# Changes to a minibinder against a RimJ/RimL family N-acetyltransferase

The target is a RimJ/RimL family protein N-acetyltransferase from Saccharopolyspora.

Target sequence: MRVRTAVQDDEPELARIVHTAWSPESSVFPRPPLDAPAFTEPVRPEDVLVAVENAHPLGFAKLVPSSLAQPKVGSVTAHVQLIYGCSVAPEHQGRGVGTALLHAIRQESVARGARRITLKVLGSNPRAQALYQRHGYRVEGTLRGELFLQGDYVDDVLMALDLDSGA

Starting binder: MSIRLSEEDRKFVKYIARKAVELYKKGASDEEYEKLKEELREYYLEHGGFRLMQYWELLQPLMYYARKGSENQVKTIFDFIENI

Computed backbone of the complex, before any changes:
């Protein structure tokens, strides 16, 4: 298993992974169809890390500069990378795909000169929270009831990893 | 940075979704859809924000399905947006 950046030809398999891995506990939006576009602005294929085995995508993560979320003030967050989505195909869960993606995310963030990696995860998704925590991410805040999803109020959990803590 | 959509951003997201459905209903040209995508992009660059970025990502599939004539997918995304 190795991790590489995505190419446009990955789109159908990434769309399948998003469709099949979707759950109401992990997403703020309806389930995307199998033919949904996987690459939409502002995210480009080079912003996507893909875990592969025998050239077959097993999972992916979107890793973008935090400035993508804050274009007008991006210079003040130039040291921050954002995990903007992470999915593992259900048939490949429990095989260390998430761990491989998180190792690649850390390595790429260091290569980009980042000092910090951030993400948001739904309070309804404790499995994802536990995965990030096992990799040194810490909860920095919880926005209680921030989202109204499928008839319930759901927390928005803010997590981060400091990359310079060993300096 | 805002975690929730402001009232202004919520109105804009609904405006774009309604425009996309109008283009769908009239069988609009690809150029008309591209113009709407440009309007969305310009608004995002001016206002930004994590949640607005997520809705920007959702509104593109809405326009994609509208251009393809995919009625069920258009309705699903539109109904979701009208209830935010």
């Amino acid at each position: 298993m190795r991790v590489r950046t995505a190419v446009q030809d990955d789109e159908p398999e990434l769309a399948r992974i998003v469709h099949t891995a979707w759950s109401p506990e992990s997403s703020v939006f309806p389930r995307p169809p199998l033919d949904a576009p996987a690459f939409t602005e502002p995210v480009r294929p080079e912003d996507v890390l893909v875990a592969v085995e025998n050239a077959h995508p097993l999972g992916f993560a979107k890793l973008v500069p935090s400035s993508l979320a804050q274009p007008k003030v991006g210079s003040v967050t130039a040291h921050v990378q954002l995990i903007y989505g992470c999915s593992v195909a259900p048939e490949h869960q429990g095989r260390g795909v998430g761990t491989a993606l998180l190792h690649a995310i850390r390595q790429e963030s260091v290569a980009r000169g980042a000092r910090r990696i951030t993400l948001k995860v739904l309070g309804s998704n404790p499995r994802a929270q536990a995965l990030y925590q096992r990799h040194g991410y810490r909860v920095e805040g919880t926005l209680r009831g921030e989202l109204f999803l499928q008839g319930d109020y759901v927390d928005d959990v803010l997590m981060a990893l400091d990359l310079d803590s060993g300096a | 940075m805002s975690i929730r959509l402001s009232e202004e951003d919520r109105k804009f997201v609904k405006y774009i979704a309604r425009k996309a459905v109008e283009l769908y209903k009239k069988g609009a040209s690809d150029e008309e859809y591209e113009k709407l995508k440009e309007e969305l992009r310009e608004y995002y660059l001016e206002h930004g924000g994590f949640r607005l970025m997520q809705y920007w990502e959702l509104l593109q599939p809405l326009m994609y399905y509208a251009r393809k004539g995919s009625e069920n997918q258009v309705k699903t995304i539109f109904d979701f947006i009208e209830n935010i």

All structures and binding effects here are model predictions, and experiments might show something different.

## Gly49Ser

The binder is changed by Gly49Ser, and predicted binding improves. Either residue at this loop position forms a backbone hydrogen bond with target Ala69. With serine, the binder's neighboring Phe50 also bonds to and rests against Ala69, and its Tyr65 reaches target Asp35, although its Leu45 leaves target Pro71. Serine is less flexible than glycine and may steady the turn into helix 3. This variant becomes the parent sequence.

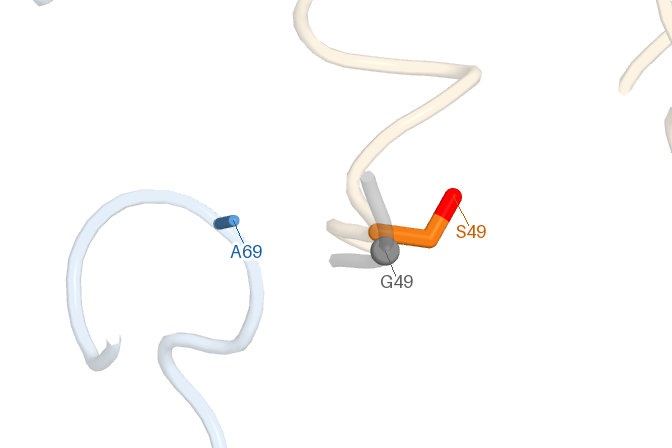
Gly49Ser beside target Ala69, with the old side chain in gray, the new one in orange and the target in blue. Here and below, any dashes link polar atoms that lie close in one sampled model; the text follows the consensus of the predictions, so the two can differ.

## Phe50Asp

The Phe50Asp variant is predicted to bind less strongly. At the start of helix 3, the binder's Phe50 lies against target Ala69, Leu82, Tyr84 and Lys120. Aspartate keeps the backbone bond to Ala69 but trades that packing for a salt bridge with Lys120. The charge pair apparently cannot replace a large nonpolar surface, and the parent sequence stays.

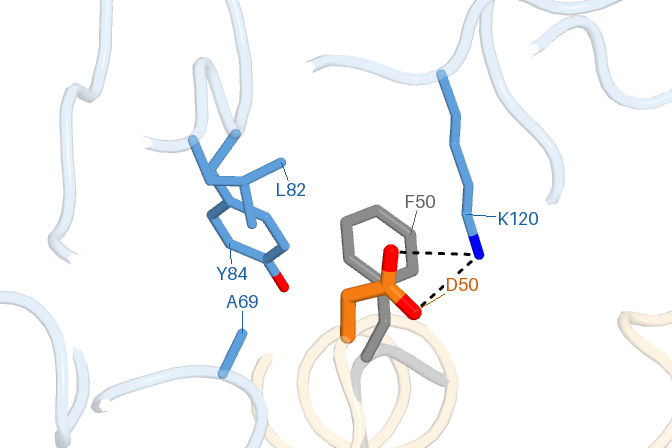
Phe50Asp among target Ala69, Leu82, Tyr84 and Lys120.

## Arg41Ala/Gln54Met/Glu57Trp

As a result of Arg41Ala/Gln54Met/Glu57Trp, predicted affinity decreases sharply. In binder helix 2, Ala41 loses the salt bridge to target Glu41. In helix 3, Met54 lies against target Val28 and Phe29 but gives up glutamine's packing and backbone hydrogen bond with target Tyr84. The binder's Trp57 merely leans on target Lys62, whereas glutamate pairs with its charge and hydrogen bonds to Tyr84. The lost polar contacts plausibly explain the drop, though no single change can be blamed. None is kept.

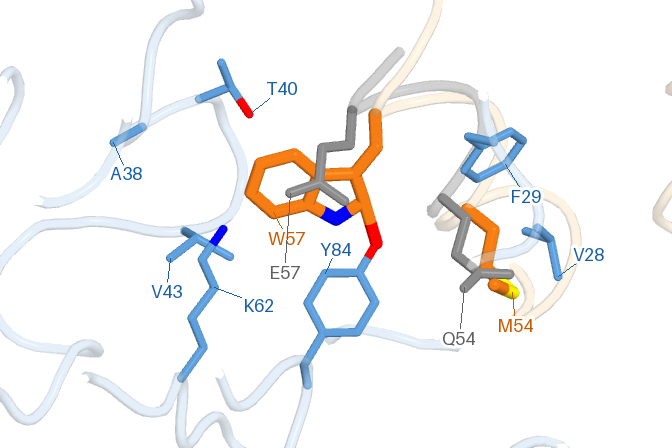
Glu57Trp and Gln54Met near target Val28, Phe29, Lys62 and Tyr84.

## Phe80Pro

Changing the binder by Phe80Pro has no net effect on predicted binding. The phenylalanine in helix 4 covers target Phe29 and Pro30, while proline only grazes Pro30. This contact seems dispensable, and a position near the chain's end may tolerate a helix breaker. The parent sequence keeps Phe80.

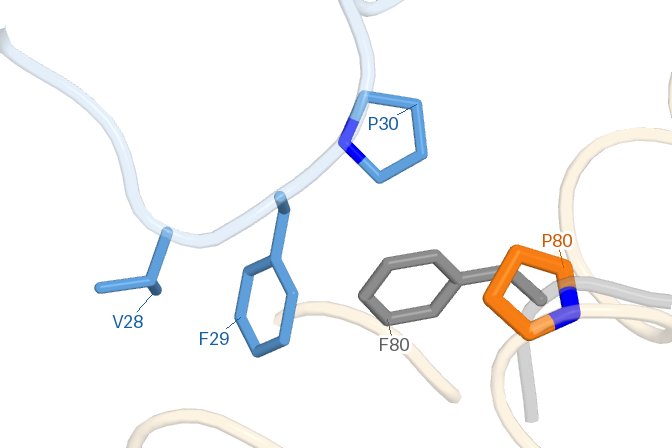
Phe80Pro beside target Val28, Phe29 and Pro30.

## Ile3Arg/Arg41Leu/Arg51Lys

The Ile3Arg/Arg41Leu/Arg51Lys variant is expected to bind far less strongly. In the binder's opening loop, position 3 exchanges nonpolar contact with target Val28, Phe29 and Leu147 for a backbone hydrogen bond to target Glu146. Binder Leu41 cannot pair with target Glu41, and the salt bridge from position 51 in helix 3 moves from target Asp156 to Glu146.

The binder also shifts on the target, its Arg4 leaving Glu146 and its Met53 leaving target Pro42. With so much rearranged, the cause is unresolved. The changes are dropped.

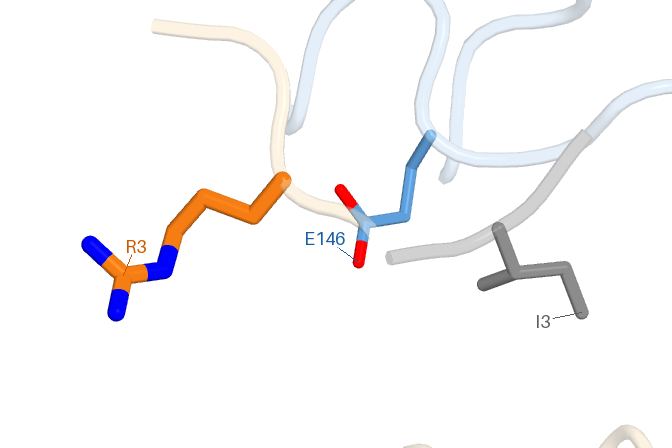
Ile3Arg near target Glu146, with the old binder laid onto the new pose.

## Ile3Leu/Glu46His/Phe50Ser

With Ile3Leu/Glu46His/Phe50Ser, computed affinity falls steeply. Binder Leu3 only brushes target Leu147, losing isoleucine's packing, while position 46 in helix 2 has little contact with target Lys72 either way. Binder Ser50 hydrogen bonds to target Lys120 but is too small to cover the surface under the phenyl ring. Lost nonpolar contact at positions 3 and 50 is a likely cause, and the parent sequence stands.

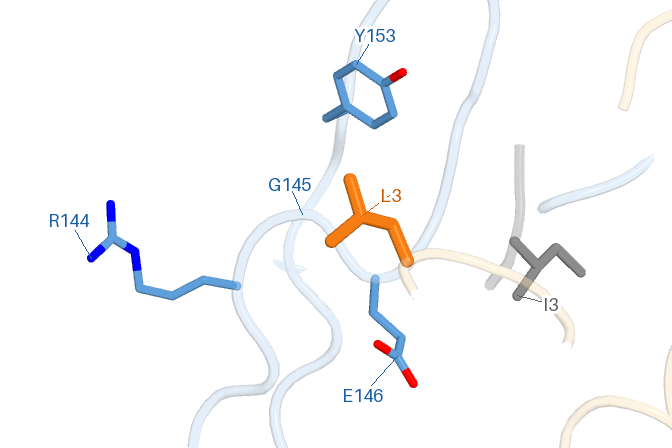
Ile3Leu near target Arg144, Gly145, Glu146 and Tyr153, with the old binder laid onto the new pose.

## Phe50Arg

The binder is changed by Phe50Arg, and a large impairment of predicted binding follows. Arginine still lies along target Leu82 and Lys120 and adds a hydrogen bond to target Thr118, but it no longer packs against target Ala69 or Tyr84. Its positive charge may also sit poorly beside Lys120. Since both charges tried here do worse, the site appears to prefer a nonpolar side chain. Phe50 stays.

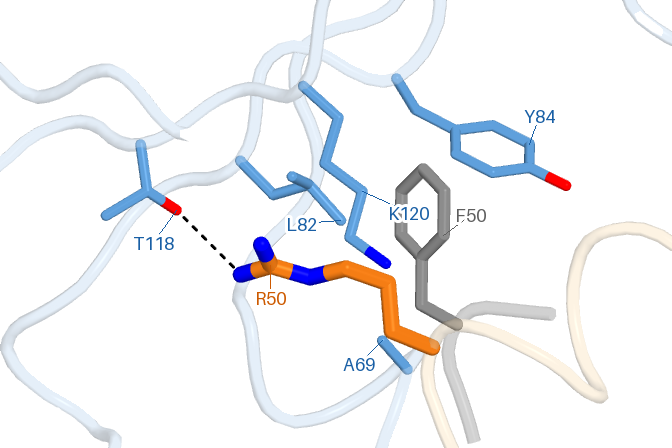
Phe50Arg among target Ala69, Leu82, Tyr84, Thr118 and Lys120.

## Ser49Gly/Arg51Tyr/Tyr64Glu

The Ser49Gly/Arg51Tyr/Tyr64Glu variant is predicted to bind about as strongly as the parent sequence. With glycine restored, the binder's Phe50 loses its contacts with target Ala69. Binder Tyr51 replaces the salt bridge to target Asp156 with a hydrogen bond and removes a positive charge close to target Lys120. Further along helix 3, Glu64 lets go of target Pro37, while binder Pro61 and Thr76 gain contact with target Thr40 and Pro30, respectively. Gains and losses may cancel, and nothing is carried forward.

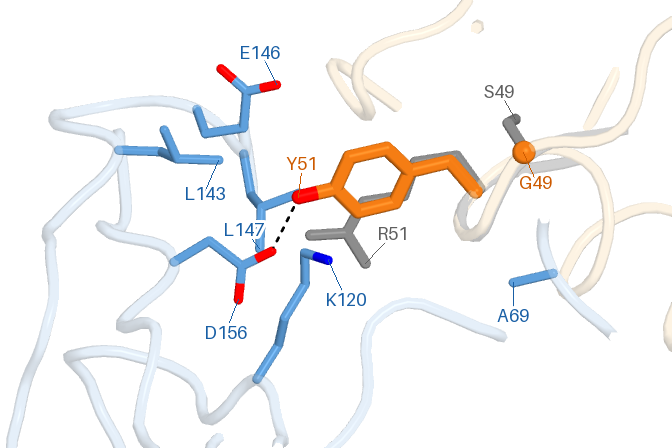
Arg51Tyr and Ser49Gly with target residues including Ala69, Lys120 and Asp156.

## Ser2Glu/Phe50Leu/Glu57Tyr

As a result of Ser2Glu/Phe50Leu/Glu57Tyr, modelled affinity decreases greatly. Binder position 2 hardly meets the target in either form, and Leu50 keeps the same partners as phenylalanine. Binder Tyr57 rests on target Phe29, abandoning glutamate's bonds to target Lys62 and Tyr84. That loss is the most visible explanation, although leucine could also fit less well than a flat ring. The variant is set aside.

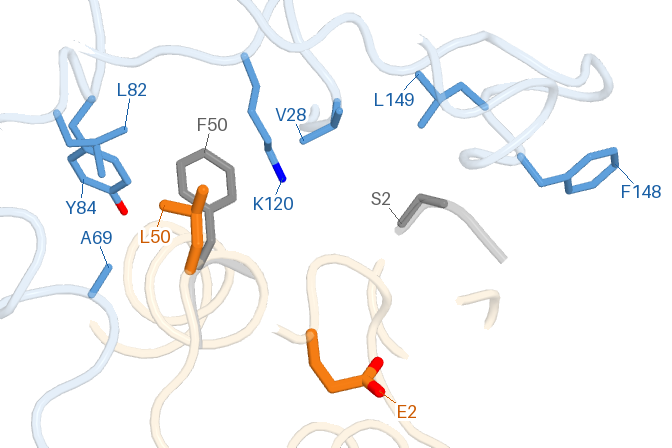
Phe50Leu and Ser2Glu with target residues including Leu82, Tyr84, Lys120 and Phe148.

## Met53Leu/Pro61Thr/Tyr65Phe

Changing the binder by Met53Leu/Pro61Thr/Tyr65Phe enhances predicted binding. All three positions lie in helix 3. Leu53 retains packing against target Pro42, Ala69 and Tyr84, but loses target Leu68 and the backbone bond to Tyr84. Thr61 meets target Pro37 more lightly than proline does. Phe65 gives up hydrogen bonds to target Asp35 and Ala36 and lies against both, along with target Pro33. The binder's Arg4 also loses its salt bridge to target Glu146.

These contacts do not readily explain the gain; removing a proline from within the helix may contribute. All three changes enter the parent sequence.

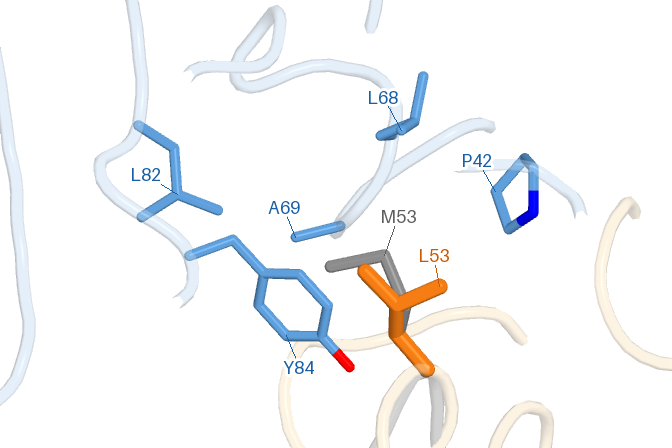
Met53Leu among target Pro42, Leu68, Ala69, Leu82 and Tyr84.

## Ser2Asn/Tyr44His/Tyr55Phe

The Ser2Asn/Tyr44His/Tyr55Phe variant is expected to bind about as strongly as the parent sequence. Binder Asn2 gains contact with target Phe148. In helix 2, His44 keeps tyrosine's hydrogen bond to the backbone of target Leu68 and its contact with target Pro71, and adds target Ala69. In helix 3, Phe55 rests on target Phe29 just as tyrosine does. Some contacts form elsewhere and binder Phe50 loses its backbone bond to Ala69, with no evident net benefit. The parent sequence is unchanged.

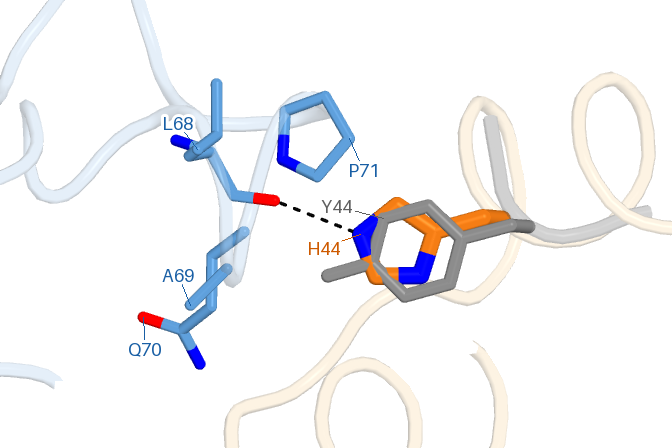
Tyr44His beside target Leu68, Ala69, Gln70 and Pro71.

## Arg4Gly/Tyr44His/Tyr55Phe

As a result of Arg4Gly/Tyr44His/Tyr55Phe, predicted affinity increases. Binder His44 and Phe55 behave as in the previous variant, which points toward the opening loop. There Arg4 only skims target Glu146, and Gly4 is similarly marginal against target Glu146 and Leu147. However, binder Ser2, previously without a steady partner, now hydrogen bonds to the backbones of target Glu146 and Phe148. Glycine's flexibility may let the loop settle along this stretch. This variant becomes the parent sequence.

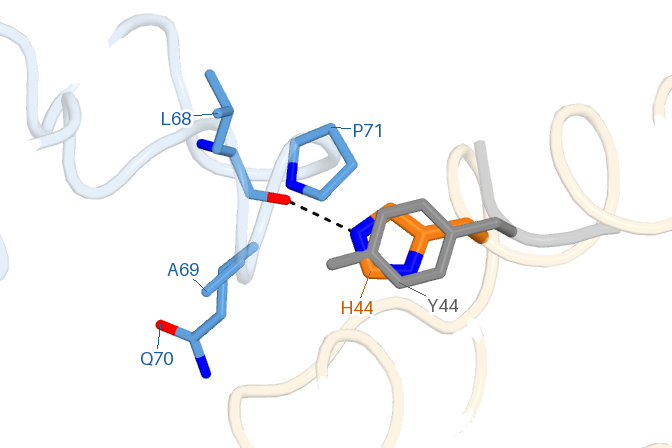
Tyr44His against the target segment from Leu68 to Pro71.

## Gln73His

The binder is changed by Gln73His, with no net effect on computed binding. Both side chains reach from helix 4 to target Pro33, so the ring seems to offer nothing beyond the amide. Gln73 is retained.

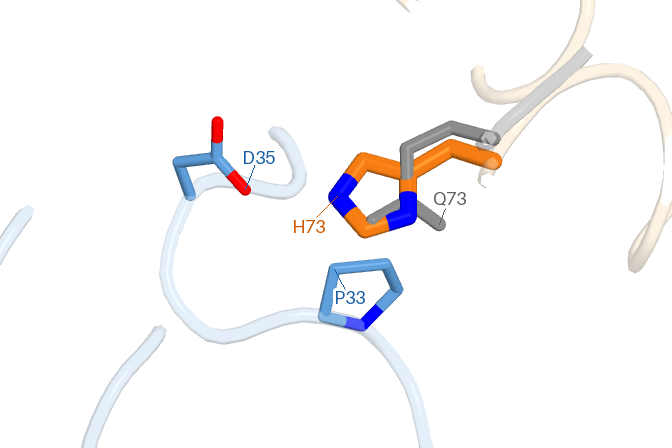
Gln73His near target Pro33 and Asp35.

## Ser2Asn/Gln73His/Thr76Met

The Ser2Asn/Gln73His/Thr76Met variant is predicted to bind about as well as the parent sequence. Binder Asn2 preserves serine's hydrogen bonds and adds packing against target Phe148, while His73 stays on target Pro33. In helix 4, Met76 reaches target Pro30 and Pro33, where threonine has no lasting contact. The added surface apparently contributes little, and the changes are not kept.

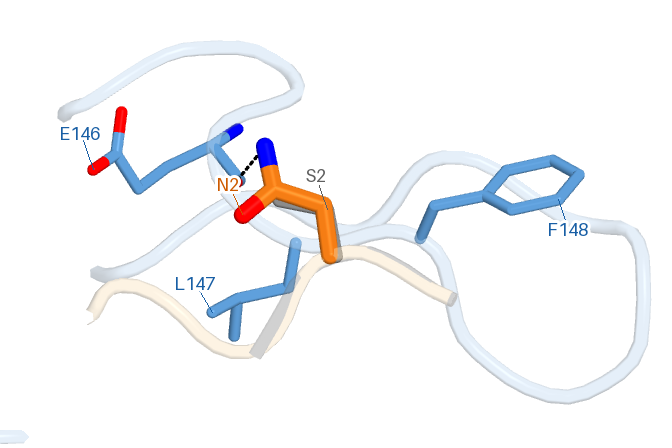
Ser2Asn beside target Glu146, Leu147 and Phe148.

## Ser2Asn

With Ser2Asn alone, predicted affinity holds. Asparagine makes the same hydrogen bonds as serine to the backbones of target Glu146 and Phe148, so either small polar residue seems adequate, and Ser2 stays. This neutrality also supports Arg4Gly as the source of the earlier gain, though that change is never tested alone.

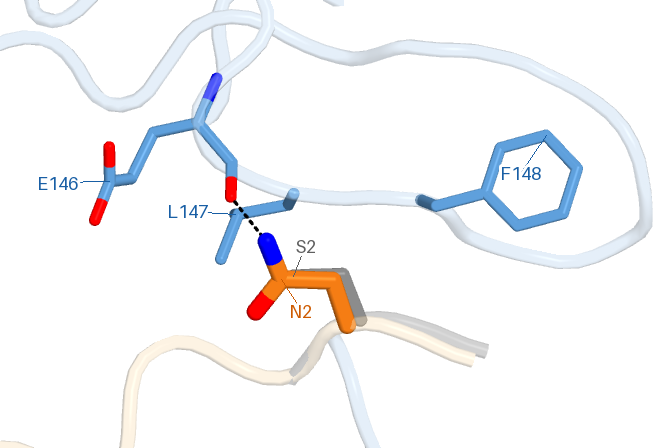
Ser2Asn along the target segment from Glu146 to Phe148.

## Leu53Ala/Gln54Met/Phe80Ala

Changing the binder by Leu53Ala/Gln54Met/Phe80Ala severely impairs predicted binding. Binder Ala53 keeps target Tyr84 but cannot reach target Pro42 or Ala69. Met54 retains glutamine's contacts this time, and Ala80 keeps target Pro30 but loses target Phe29. Elsewhere, binder Glu57 loses its hydrogen bond to Tyr84, and binder Ile3 and Arg51 leave target Val28. Since position 80 tolerates proline, the helix 3 changes are likelier causes, but they cannot be separated. None is kept.

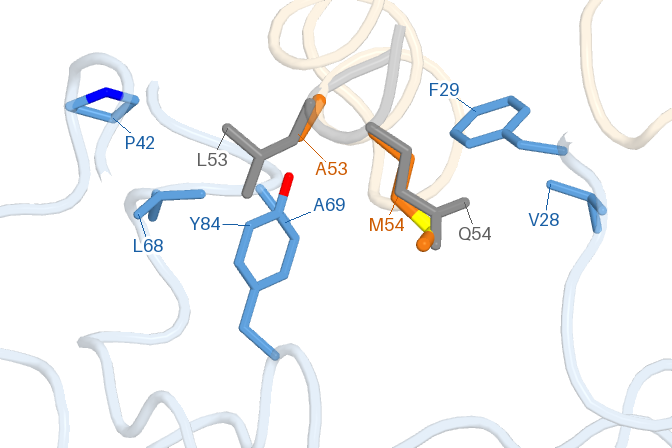
Leu53Ala and Gln54Met with target Val28, Phe29, Pro42, Leu68, Ala69 and Tyr84.

## Resulting design

The best design carries Arg4Gly/Tyr44His/Gly49Ser/Met53Leu/Tyr55Phe/Pro61Thr/Tyr65Phe. It is predicted to bind far better than the starting binder, and its interface is modelled with confidence.

Final sequence: MSIGLSEEDRKFVKYIARKAVELYKKGASDEEYEKLKEELREYHLEHGSFRLLQFWELLQTLMYFARKGSENQVKTIFDFIENI

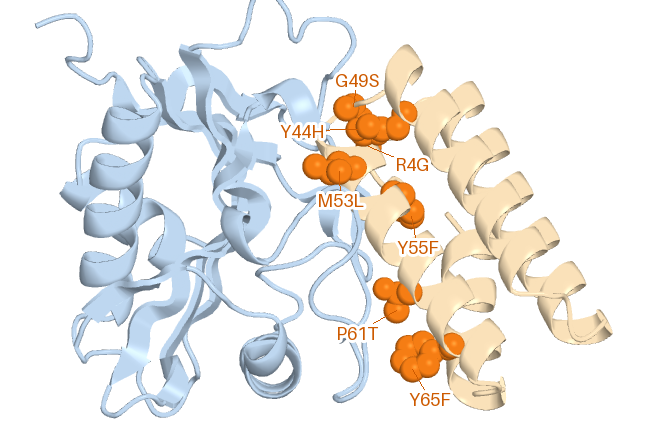
The final complex, with the target in pale blue, the binder in pale orange and side chains that differ from the start as orange spheres.

## What this target wants from a binder

The predictions favor a binder whose helix 3 combines nonpolar packing with matched charges. The clearest preference is for phenylalanine at position 50, against target Leu82, Tyr84 and Lys120. Evidence from combined changes also supports a sizable nonpolar residue at 53, glutamine at 54, glutamate at 57 for target Lys62 and Tyr84, arginine at 41 for target Glu41, and isoleucine at 3 for target Val28.

Around that core, the predictions favor serine at binder position 49 and probably glycine at 4, perhaps for their effects on loop shape. Leu53, Thr61 and Phe65 are favored as a group. The changes tried at 73 and 76 make little difference.

They argue against putting a charge at position 50, even one that gains a salt bridge or hydrogen bond. Less certainly, they disfavor shrinking 50 or 53, methionine at 54, an aromatic residue at 57 and removing the positive charge at 41.